# Side-chain recognition between a minibinder and a DGQHR domain-containing protein

The target was a bacterial DGQHR domain-containing protein.

Target sequence: MFNLTEEEKAYVFSIINSKQTKVSMSLIYDLFSLSEKRSPQKTLHEIARSFNKDLKSPYRNRLKMLGKKEDGKDLASLSQGTFVKSLLNLISKKPDEDLRMIKRGEVLKDYKDLPLRKYFIEDKDPVIYKILLNCFRAIAHVFDEEWKNPEQYILSKTTGFGAIVKSFNELYKIGDIKNDLSEEFFIKCFQNFKNKLEQENKKLTSEYFPSNEQTQSKLSKLIINSQELLGMTPS

Starting minibinder: SETEEEAKARHKAIPEKGIEVIDIYIVTADPETQAVLEKLRAGIQAALETENPGDLDVTLTEDEIAILFRMIQ

The two are predicted to dock like this:
């Protein structure tokens, strides 16, 4: 069991009142205490770690993890930070507020526009992981060439990743009505998207989809609008 | 008191957990907080390369420490 000495406590208070302060272990103990709480940030951090290590994950060894040395042949196509920051929006509107409420023992509110949030509230993080895994496995399967060649295509990098995440809640709603959030359902969704790209003679390259926020939104709308054959429209 | 092995494990576990917490929360932090967390992380990592927790050699201003307390609360 970790305990702070009276000396360590006094040292921390002394440090706060100085112009330059040497950080003590008591501050590290306070950080350690924070690790014992659930939070949206912790959930997505652990999900990102799982995506990077899972043999079934299309992002296996493809996320640039914090604190890892890069070698000269790093095949990472997306930073952990981008991965977590974007996916966090699927389960929380105000992650810091969620954490503060959890610390106080308060009940979190659900949001109908965030269909994955109920699983975070119910402490069912593996369900969140599985559904997201189904989605990303599906697009990597349908777009195998584009996924495996991040130097040529934008799909697995920030632009493509951002578009997929922005489209996710609408795809979820379609699948929920059909009672189907399997990988196979998402394969059908992304096959529709692939057919639409072919109809418009567009390729998932930076020439057609330059790296910026407007492109993510346009690409997301293309994904969603290609689903009209499933009997659902966006929004 | 704790055994020698328990003390050794505690000395390693605390800084390792500190790095984990930093890595969880640095992602969504504002730039000022990120800079402080990066400085702290580097010092903790350096201390892990020794056997002595007292080798934590990170010095922060009063403003930087206030940022960390705001984050922890």
């Amino acid at each position: 069991m970790f305990n702070l000495t009276e000396e360590e406590k006094a040292y921390v208070f002394s440090i706060i009142n100085s112009k330059q302060t040497k950080v003590s272990m008591s501050l590290i103990y306070d950080l350690f205490s924070l690790s014992e709480k659930r939070s949206p940030q912790k959930t997505l951090h652990e999900i990102a770690r799982s995506f990077n290590k899972d043999l079934k994950s299309p992002y296996r060894n493809r996320l640039k993890m914090l604190g890892k040395k890069e070698d000269g042949k790093d095949l990472a196509s997306l930073s952990q930070g981008t991965f977590v920051k974007s996916l966090l929006n699927l389960i929380s509107k105000k992650p810091d507020e969620d954490l503060r409420m959890i610390k106080r023992g308060e009940v979190l509110k659900d949001y109908k526009d965030l269909p994955l949030r109920k699983y975070f509230i119910e402490d069912k993080d593996p369900v969140i992981y599985k559904i997201l895994l189904n989605c990303f496995r599906a697009i990597a399967h349908v777009f195998d060439e584009e996924w495996k060649n991040p130097e040529q295509y934008i799909l697995s990098k920030t632009t493509g990743f951002g578009a997929i995440v922005k489209s996710f809640n609408e795809l979820y709603k379609i699948g929920d009505i059909k009672n189907d959030l399997s990988e196979e359902f998402f394969i059908k969704c992304f096959q529709n998207f692939k057919n639409k790209l072919e109809q418009e003679n567009k390729k998932l390259t930076s020439e057609y989809f330059p790296s910026n926020e407007q492109t993510q939104s346009k690409l997301s709308k293309l994904i969603i609008n290609s689903q009209e054959l499933l009997g659902m429209t966006p929004s | 008191s704790e055994t020698e092995e328990e003390a050794k494990a505690r000395h390693k576990a605390i800084p390792e957990k500190g790095i984990e917490v930093i890595d969880i929360y640095i992602v969504t932090a504002d730039p000022e907080t990120q800079a402080v967390l990066e400085k702290l992380r580097a010092g903790i990592q350096a201390a892990l390369e020794t056997e002595n927790p007292g080798d934590l050699d990170v010095t922060l201003t009063e403003d930087e420490i206030a940022i960390l307390f705001r984050m922890i609360q």

All structures and outcomes described here were computed, and none was confirmed by experiment.

## The first helix and the short strand

The first trial combined the binder mutations E20Y, I26K, T28L and L60Y. In the first helix, E20 formed a salt bridge with target R49 despite lying near the like-charged target E46, I26 grazed target L66, and T28 rested on target L88. In the strand, L60 made a backbone hydrogen bond with target T21 and lay against target V23. Relative to the starting design, predicted affinity fell sharply, so the start remained the template, the best design so far. The variant had no reliable pose, and no single mutation could be blamed.

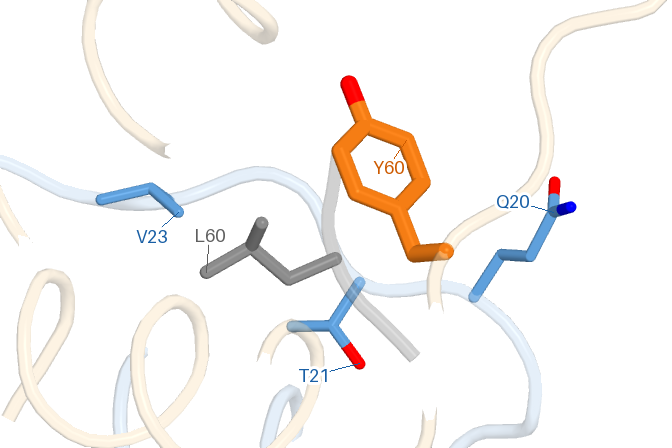
L60Y, laid onto the earlier pose, near target Q20, T21 and V23, with the old side chain gray, the new one orange and target residues blue. In every panel, a dashed line is a polar contact in that particular model; only those that persist from model to model count as bonds in the text.

The second trial, R10N, shortened a first-helix arginine that only brushed target F2. The prediction was a probable wash, and the template stood. N10 made no lasting contact, suggesting that the arginine had contributed little.

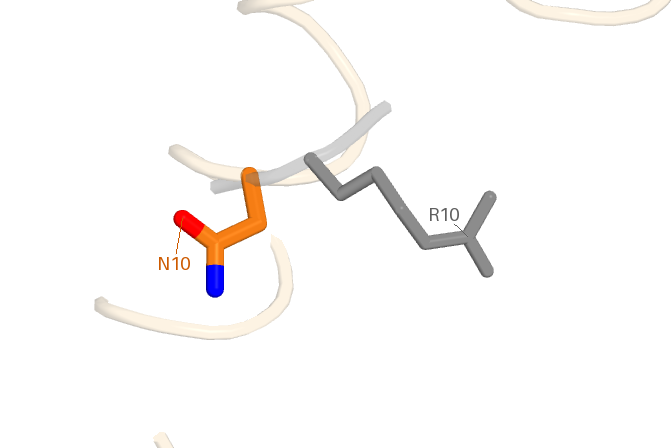
R10N, with the old binder laid onto the new pose and no target residue near enough to draw.

The third trial made R10L, E20W, Y25I and Q73R. Besides the contacts of R10 and E20, this involved Y25, which nestled among target L34, S39, Q41 and L99 and hydrogen-bonded to S39, and the terminal Q73, whose backbone bonded to target K103. The set seemed unfavorable to predicted binding and was dropped. No dependable pose emerged, though losing the salt bridge and the tyrosine's hydroxyl may have mattered.

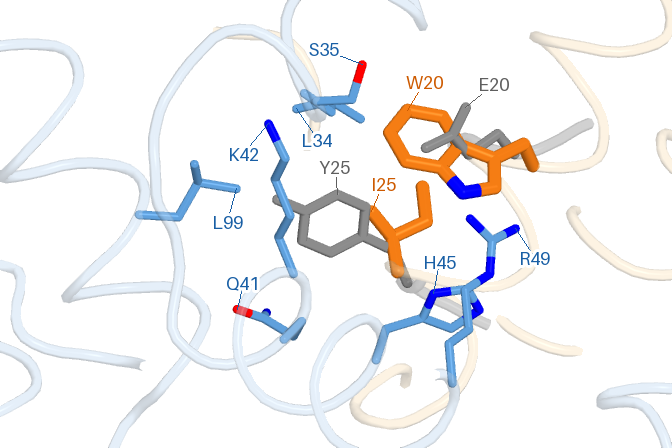
Y25I and E20W with target L34, S35, Q41, K42, H45, R49 and L99.

## The periphery and the later helices

In the fourth trial, D23Q replaced a first-helix aspartate lying against target L66. Computed affinity came out about level, and the template was kept. Q23 still touched that leucine, while binder I14 lost contact with target M25. The negative charge at position 23 appeared dispensable.

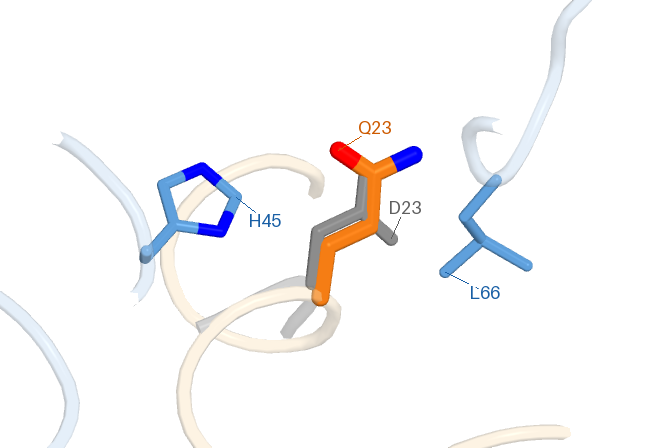
D23Q beside target H45 and L66.

The fifth trial, F69W, enlarged a third-helix ring that leaned on target I16. This appeared to leave predicted affinity where it was, and F69 stayed. The tryptophan found no stable partner, so the contact with target I16 was probably worth little.

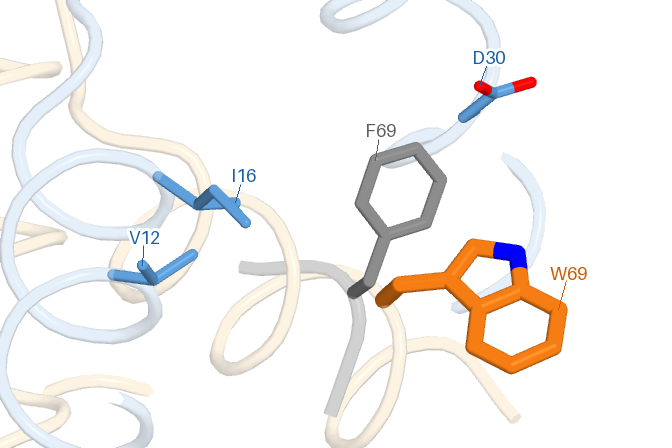
F69W with target V12, I16 and D30.

The sixth trial joined Y25F, I44P and T61A. Y25 was hydrogen-bonded to target S39, I44 in the second helix met target I28, and T61 in the strand skimmed target K19 and Q20. Swapping these in gave a much weaker predicted binder, which was discarded. Its placement was uncertain. Phenylalanine lacks the hydroxyl needed for the bond to serine, and proline tends to break helices, so either could have been responsible.

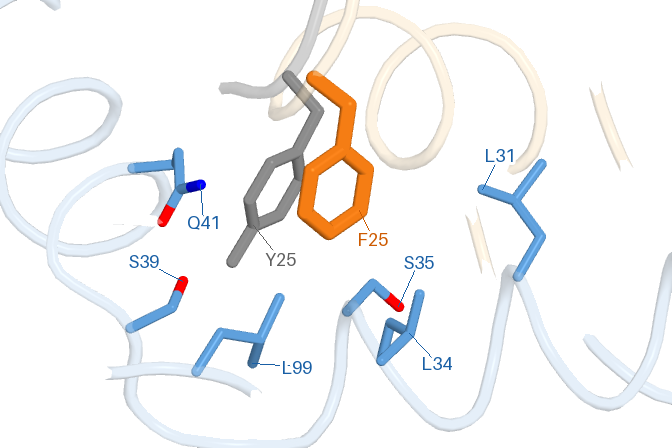
Y25F among target L31, L34, S35, S39, Q41 and L99.

The seventh trial comprised R10A, D23A, L56Y and M71A. R10 and D23 lay by target F2 and L66, respectively, the loop residue L56 covered target V23 and I28, and M71 in the third helix grazed target L31 and L34. Against the template, the set lowered predicted affinity and was rejected. No trustworthy pose was found. Since positions 10 and 23 had tolerated other substitutions, crowding by Y56 was a plausible but unproven cause.

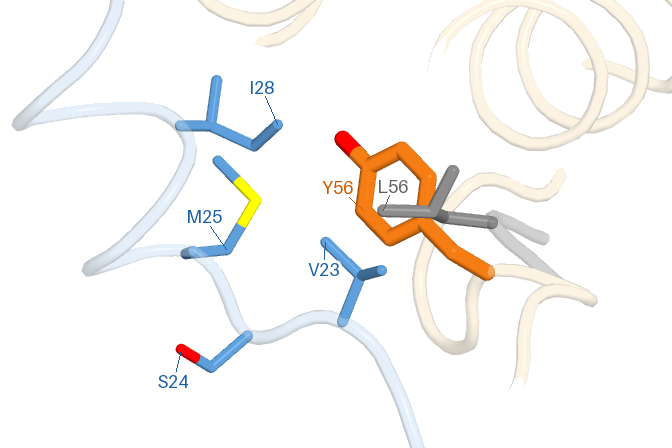
L56Y with target V23, S24, M25 and I28.

The eighth trial introduced E4P, E49A and Q73N. Neither E4 in the first helix nor E49 in the second had a regular partner, while the backbone of Q73 bonded to target K103. The computed verdict was a probable improvement, and this variant became the template. P4 and A49 remained out of contact, and N73 only brushed target R100 and K103. These contacts did not explain the gain.

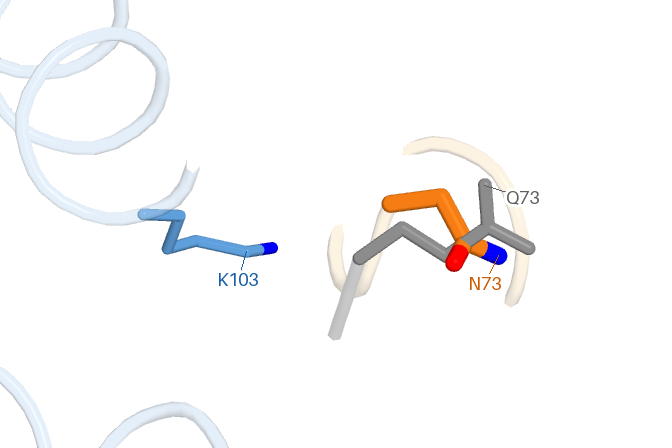
Q73N near target K103, with the old binder laid onto the new pose.

## The first helix and the connecting loops

The ninth trial made I14E, V27M and Q34F. In the first helix, I14 lay on target M25 and F32, and V27 on target G81, V84 and K85. Q34, in the second helix, had no steady partner. Together they seemed inconsequential for predicted binding and were not retained. E14 kept only target F32, M27 reached target H45, L66 and Q80 but left K85, and F34 stayed unengaged. Binder K17 gained a salt bridge with target E36, while binder Y25 lost a hydrogen bond to the backbone of target L34. Gains and losses may have cancelled.

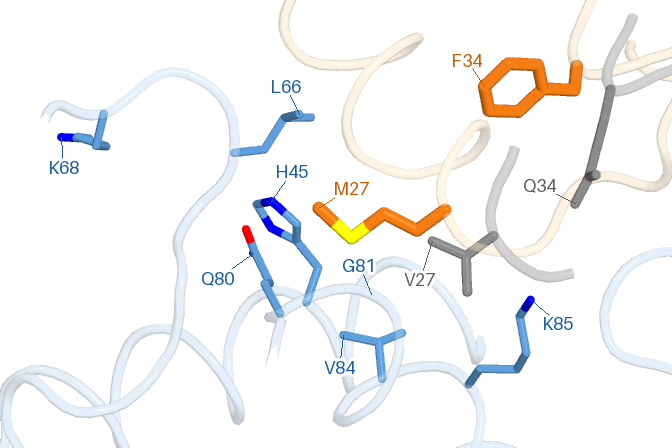
V27M and Q34F with target H45, L66, K68, Q80, G81, V84 and K85.

The tenth trial combined I14M, E38K, D55Y and L60Y. I14 touched target M25 and F32, and L60 touched target V23, whereas E38 in the second helix and D55 in a loop had no persistent contacts. Computed affinity went down, and the template stood. The binder shifted, with M14 on target Y29 and F32, Y55 along target K22, V23 and S24, Y60 still on target V23, and K38 free. The backbone hydrogen bond with target V23 passed from binder V58 to L56, and Y25 lost its bond to target L34. The added aromatic bulk may have displaced the strand.

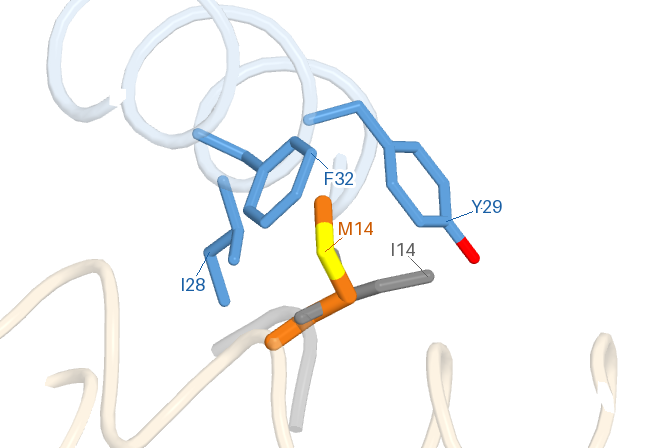
I14M with target I28, Y29 and F32, the old binder laid onto the new pose.

The eleventh trial made E20Q, I24A, Y25H and N73F. E20 paired with target R49, I24 fitted against target Q41, K42 and H45, and Y25 hydrogen-bonded to target L34 and S39. N73 barely reached target R100 and K103. The set appeared to leave predicted affinity far lower and was abandoned. No pose was credible, perhaps because a neighboring charge and two well-packed side chains had been altered at once.

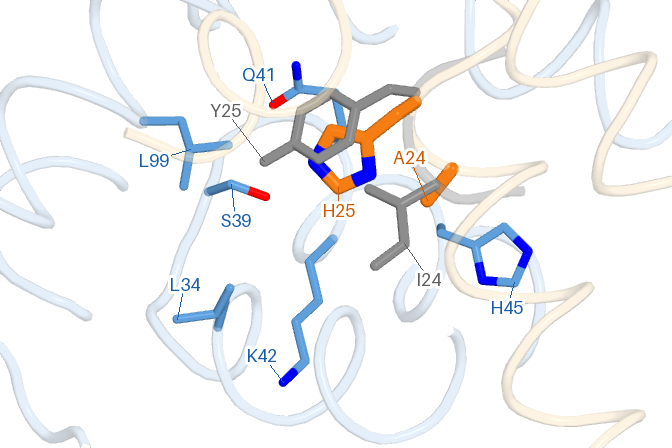
Y25H and I24A with target L34, S39, Q41, K42, H45 and L99.

The twelfth trial, A29K, changed an alanine just beyond the first helix that had no consistent target contact. Swapping in lysine produced a stronger predicted binder, which became the template. K29 formed a salt bridge with target D96. As the only mutation, it earned the credit, most likely because its long, positively charged side chain reached a carboxylate that alanine could not.

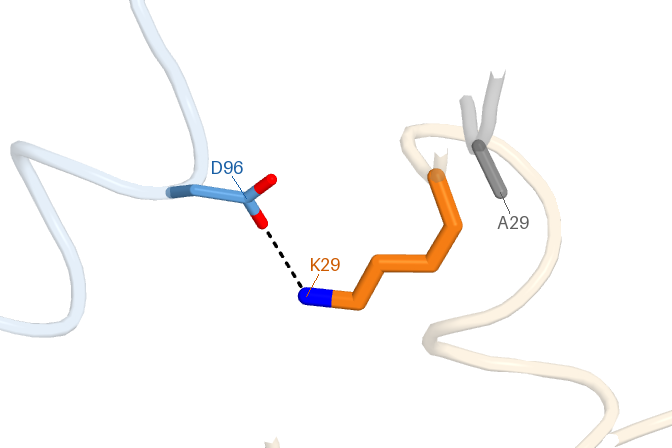
A29K beside target D96.

## The helical faces and the strand edge

The thirteenth trial brought together H11N, I44L, I65L and F69Y. H11 in the first helix was unengaged and I44 met target I28, while in the third helix I65 lay on target T21 and F69 now lay on target L27. Compared with the template, the set raised predicted affinity and was carried forward. N11 remained free, L44 kept target I28, L65 grazed target L27, and Y69 touched both L27 and D30 of the target. Binder P53 gained target M25, while binder I14 lost target F32. A hydroxyl suits a neighboring aspartate, but the tyrosine's share of the gain was not isolated.

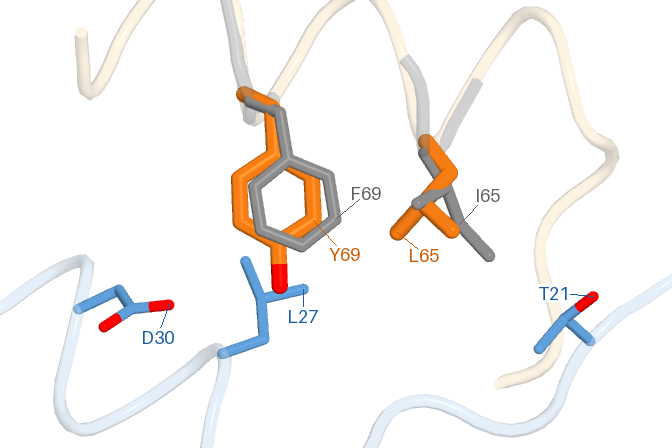
F69Y and I65L with target T21, L27 and D30.

The fourteenth trial, V21P, altered a first-helix valine seated against target L31 and L34. The prediction was a severe impairment, and V21 stayed. The variant had no reliable pose. Proline cannot donate a backbone hydrogen bond, and it probably distorted the helix where several neighboring residues met the target.

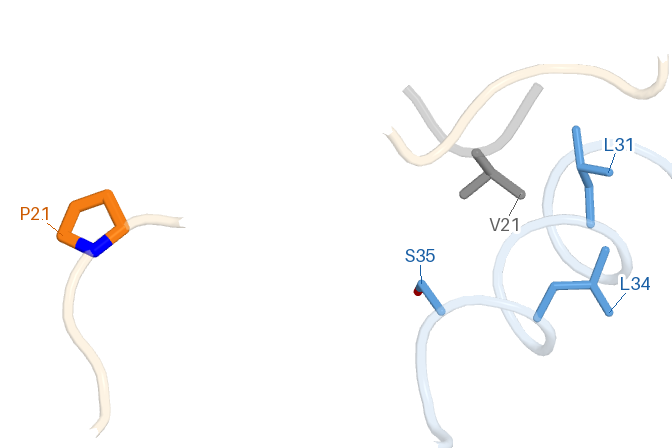
V21P, laid onto the earlier pose, with target L31, L34 and S35.

The fifteenth trial, P4E, restored the original glutamate in place of a proline that had no regular partner. It seemed immaterial to predicted binding, so P4 remained. E4 was likewise unengaged, although binder D23 lost contact with target L66. This hinted that the eighth trial's gain had owed more to E49A or Q73N.

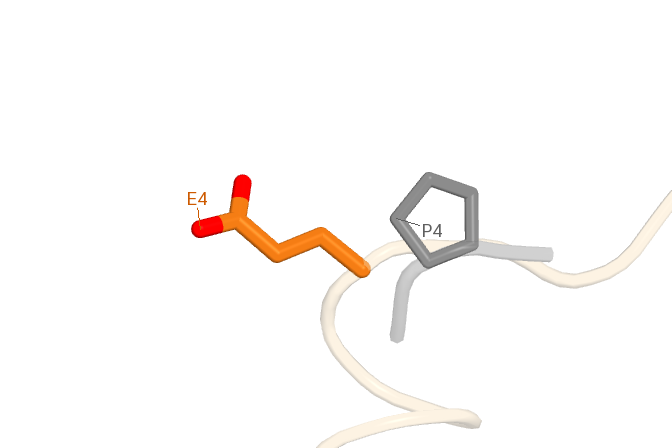
P4E, with no target residue near enough to draw.

In the sixteenth trial, T61Q lengthened a strand residue that skimmed target K19 and Q20. Computed affinity stayed essentially flat, and the template was unchanged. Q61 touched the same residues just as lightly. Binder E62 gained a backbone hydrogen bond with target K19, while binder T59 lost its hold on target Q20, T21 and K22, apparently an even exchange.

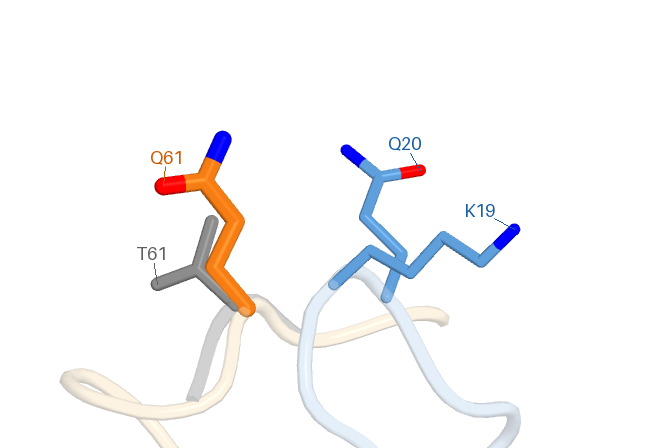
T61Q with target K19 and Q20, the old binder laid onto the new pose.

The seventeenth trial, P15L, replaced a first-helix proline that had no lasting target contact. It appeared to leave predicted affinity higher, and the variant became the template. L15 settled on target M25, as did binder N11 and I14, with I14 also reaching target I28. Binder L40, P53 and Y69 gave up some packing. Leucine probably helped both by covering the nonpolar methionine and by allowing a more regular helix.

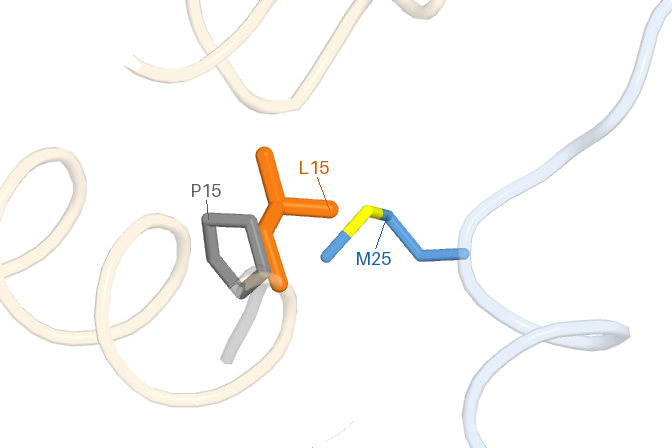
P15L beside target M25.

The eighteenth trial combined E20D, V21I, I26L and K29H. E20 and K29 held salt bridges with target R49 and D96, respectively, V21 sat on target L31 and L34, and I26 grazed target L66. Swapping these in yielded a weaker predicted binder, so the template stood. I21 added target F32 and S35, and L26 rested on target L66, but D20 lost its partner and H29 barely reached target D96. Binder T28 also lost a hydrogen bond to that aspartate. The extra packing apparently could not offset the lost polar interactions.

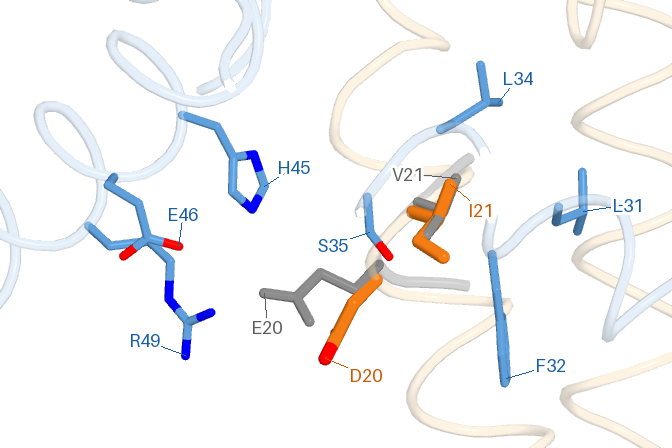
V21I and E20D with target L31, F32, L34, S35, H45, E46 and R49.

## The whole interface

The best design came from the seventeenth trial and carried E4P, H11N, P15L, A29K, I44L, E49A, I65L, F69Y and Q73N. It had a confidently modelled interface and far better predicted binding than the start.

Final minibinder: SETPEEAKARNKAILEKGIEVIDIYIVTKDPETQAVLEKLRAGLQAALATENPGDLDVTLTEDELAILYRMIN

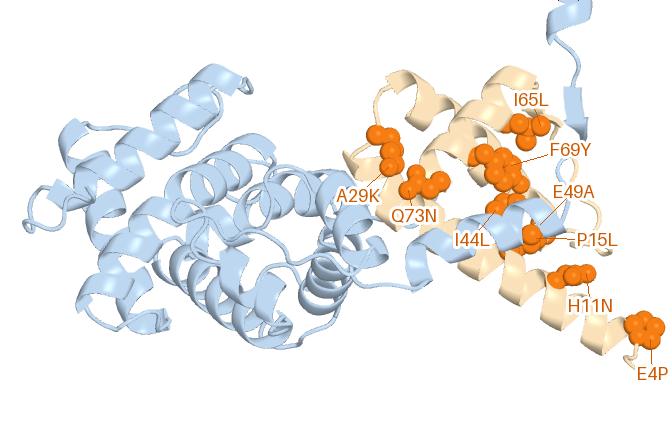
The final complex, with the target pale blue, the binder pale orange and side chains that differ from the start shown as orange spheres.

The predictions favored nonpolar side chains at binder positions 14, 15, 21, 22, 40, 44, 56, 68 and 72, covering the target surface formed by V23, M25, L27, I28, L31, F32 and L34. Binder V58 and L60 added backbone hydrogen bonds with target V23 and T21, and binder Y69 bonded to target D30. The clearest individual gains came from leucine at 15, against target M25, and lysine at 29, opposite target D96.

The predictions also favored keeping glutamate at 20 for target R49, isoleucine at 24 against target Q41, K42 and H45, and tyrosine at 25 for target L34 and S39. Every variant that altered these fared worse, though none did so in isolation. The same caution applied to tyrosine at 56 or 60, which appeared only in poorer designs. Positions 4, 10, 23 and 61 tolerated the single substitutions tried. The clearest thing to avoid was proline at 21, within the helix that carried much of the modelled interface.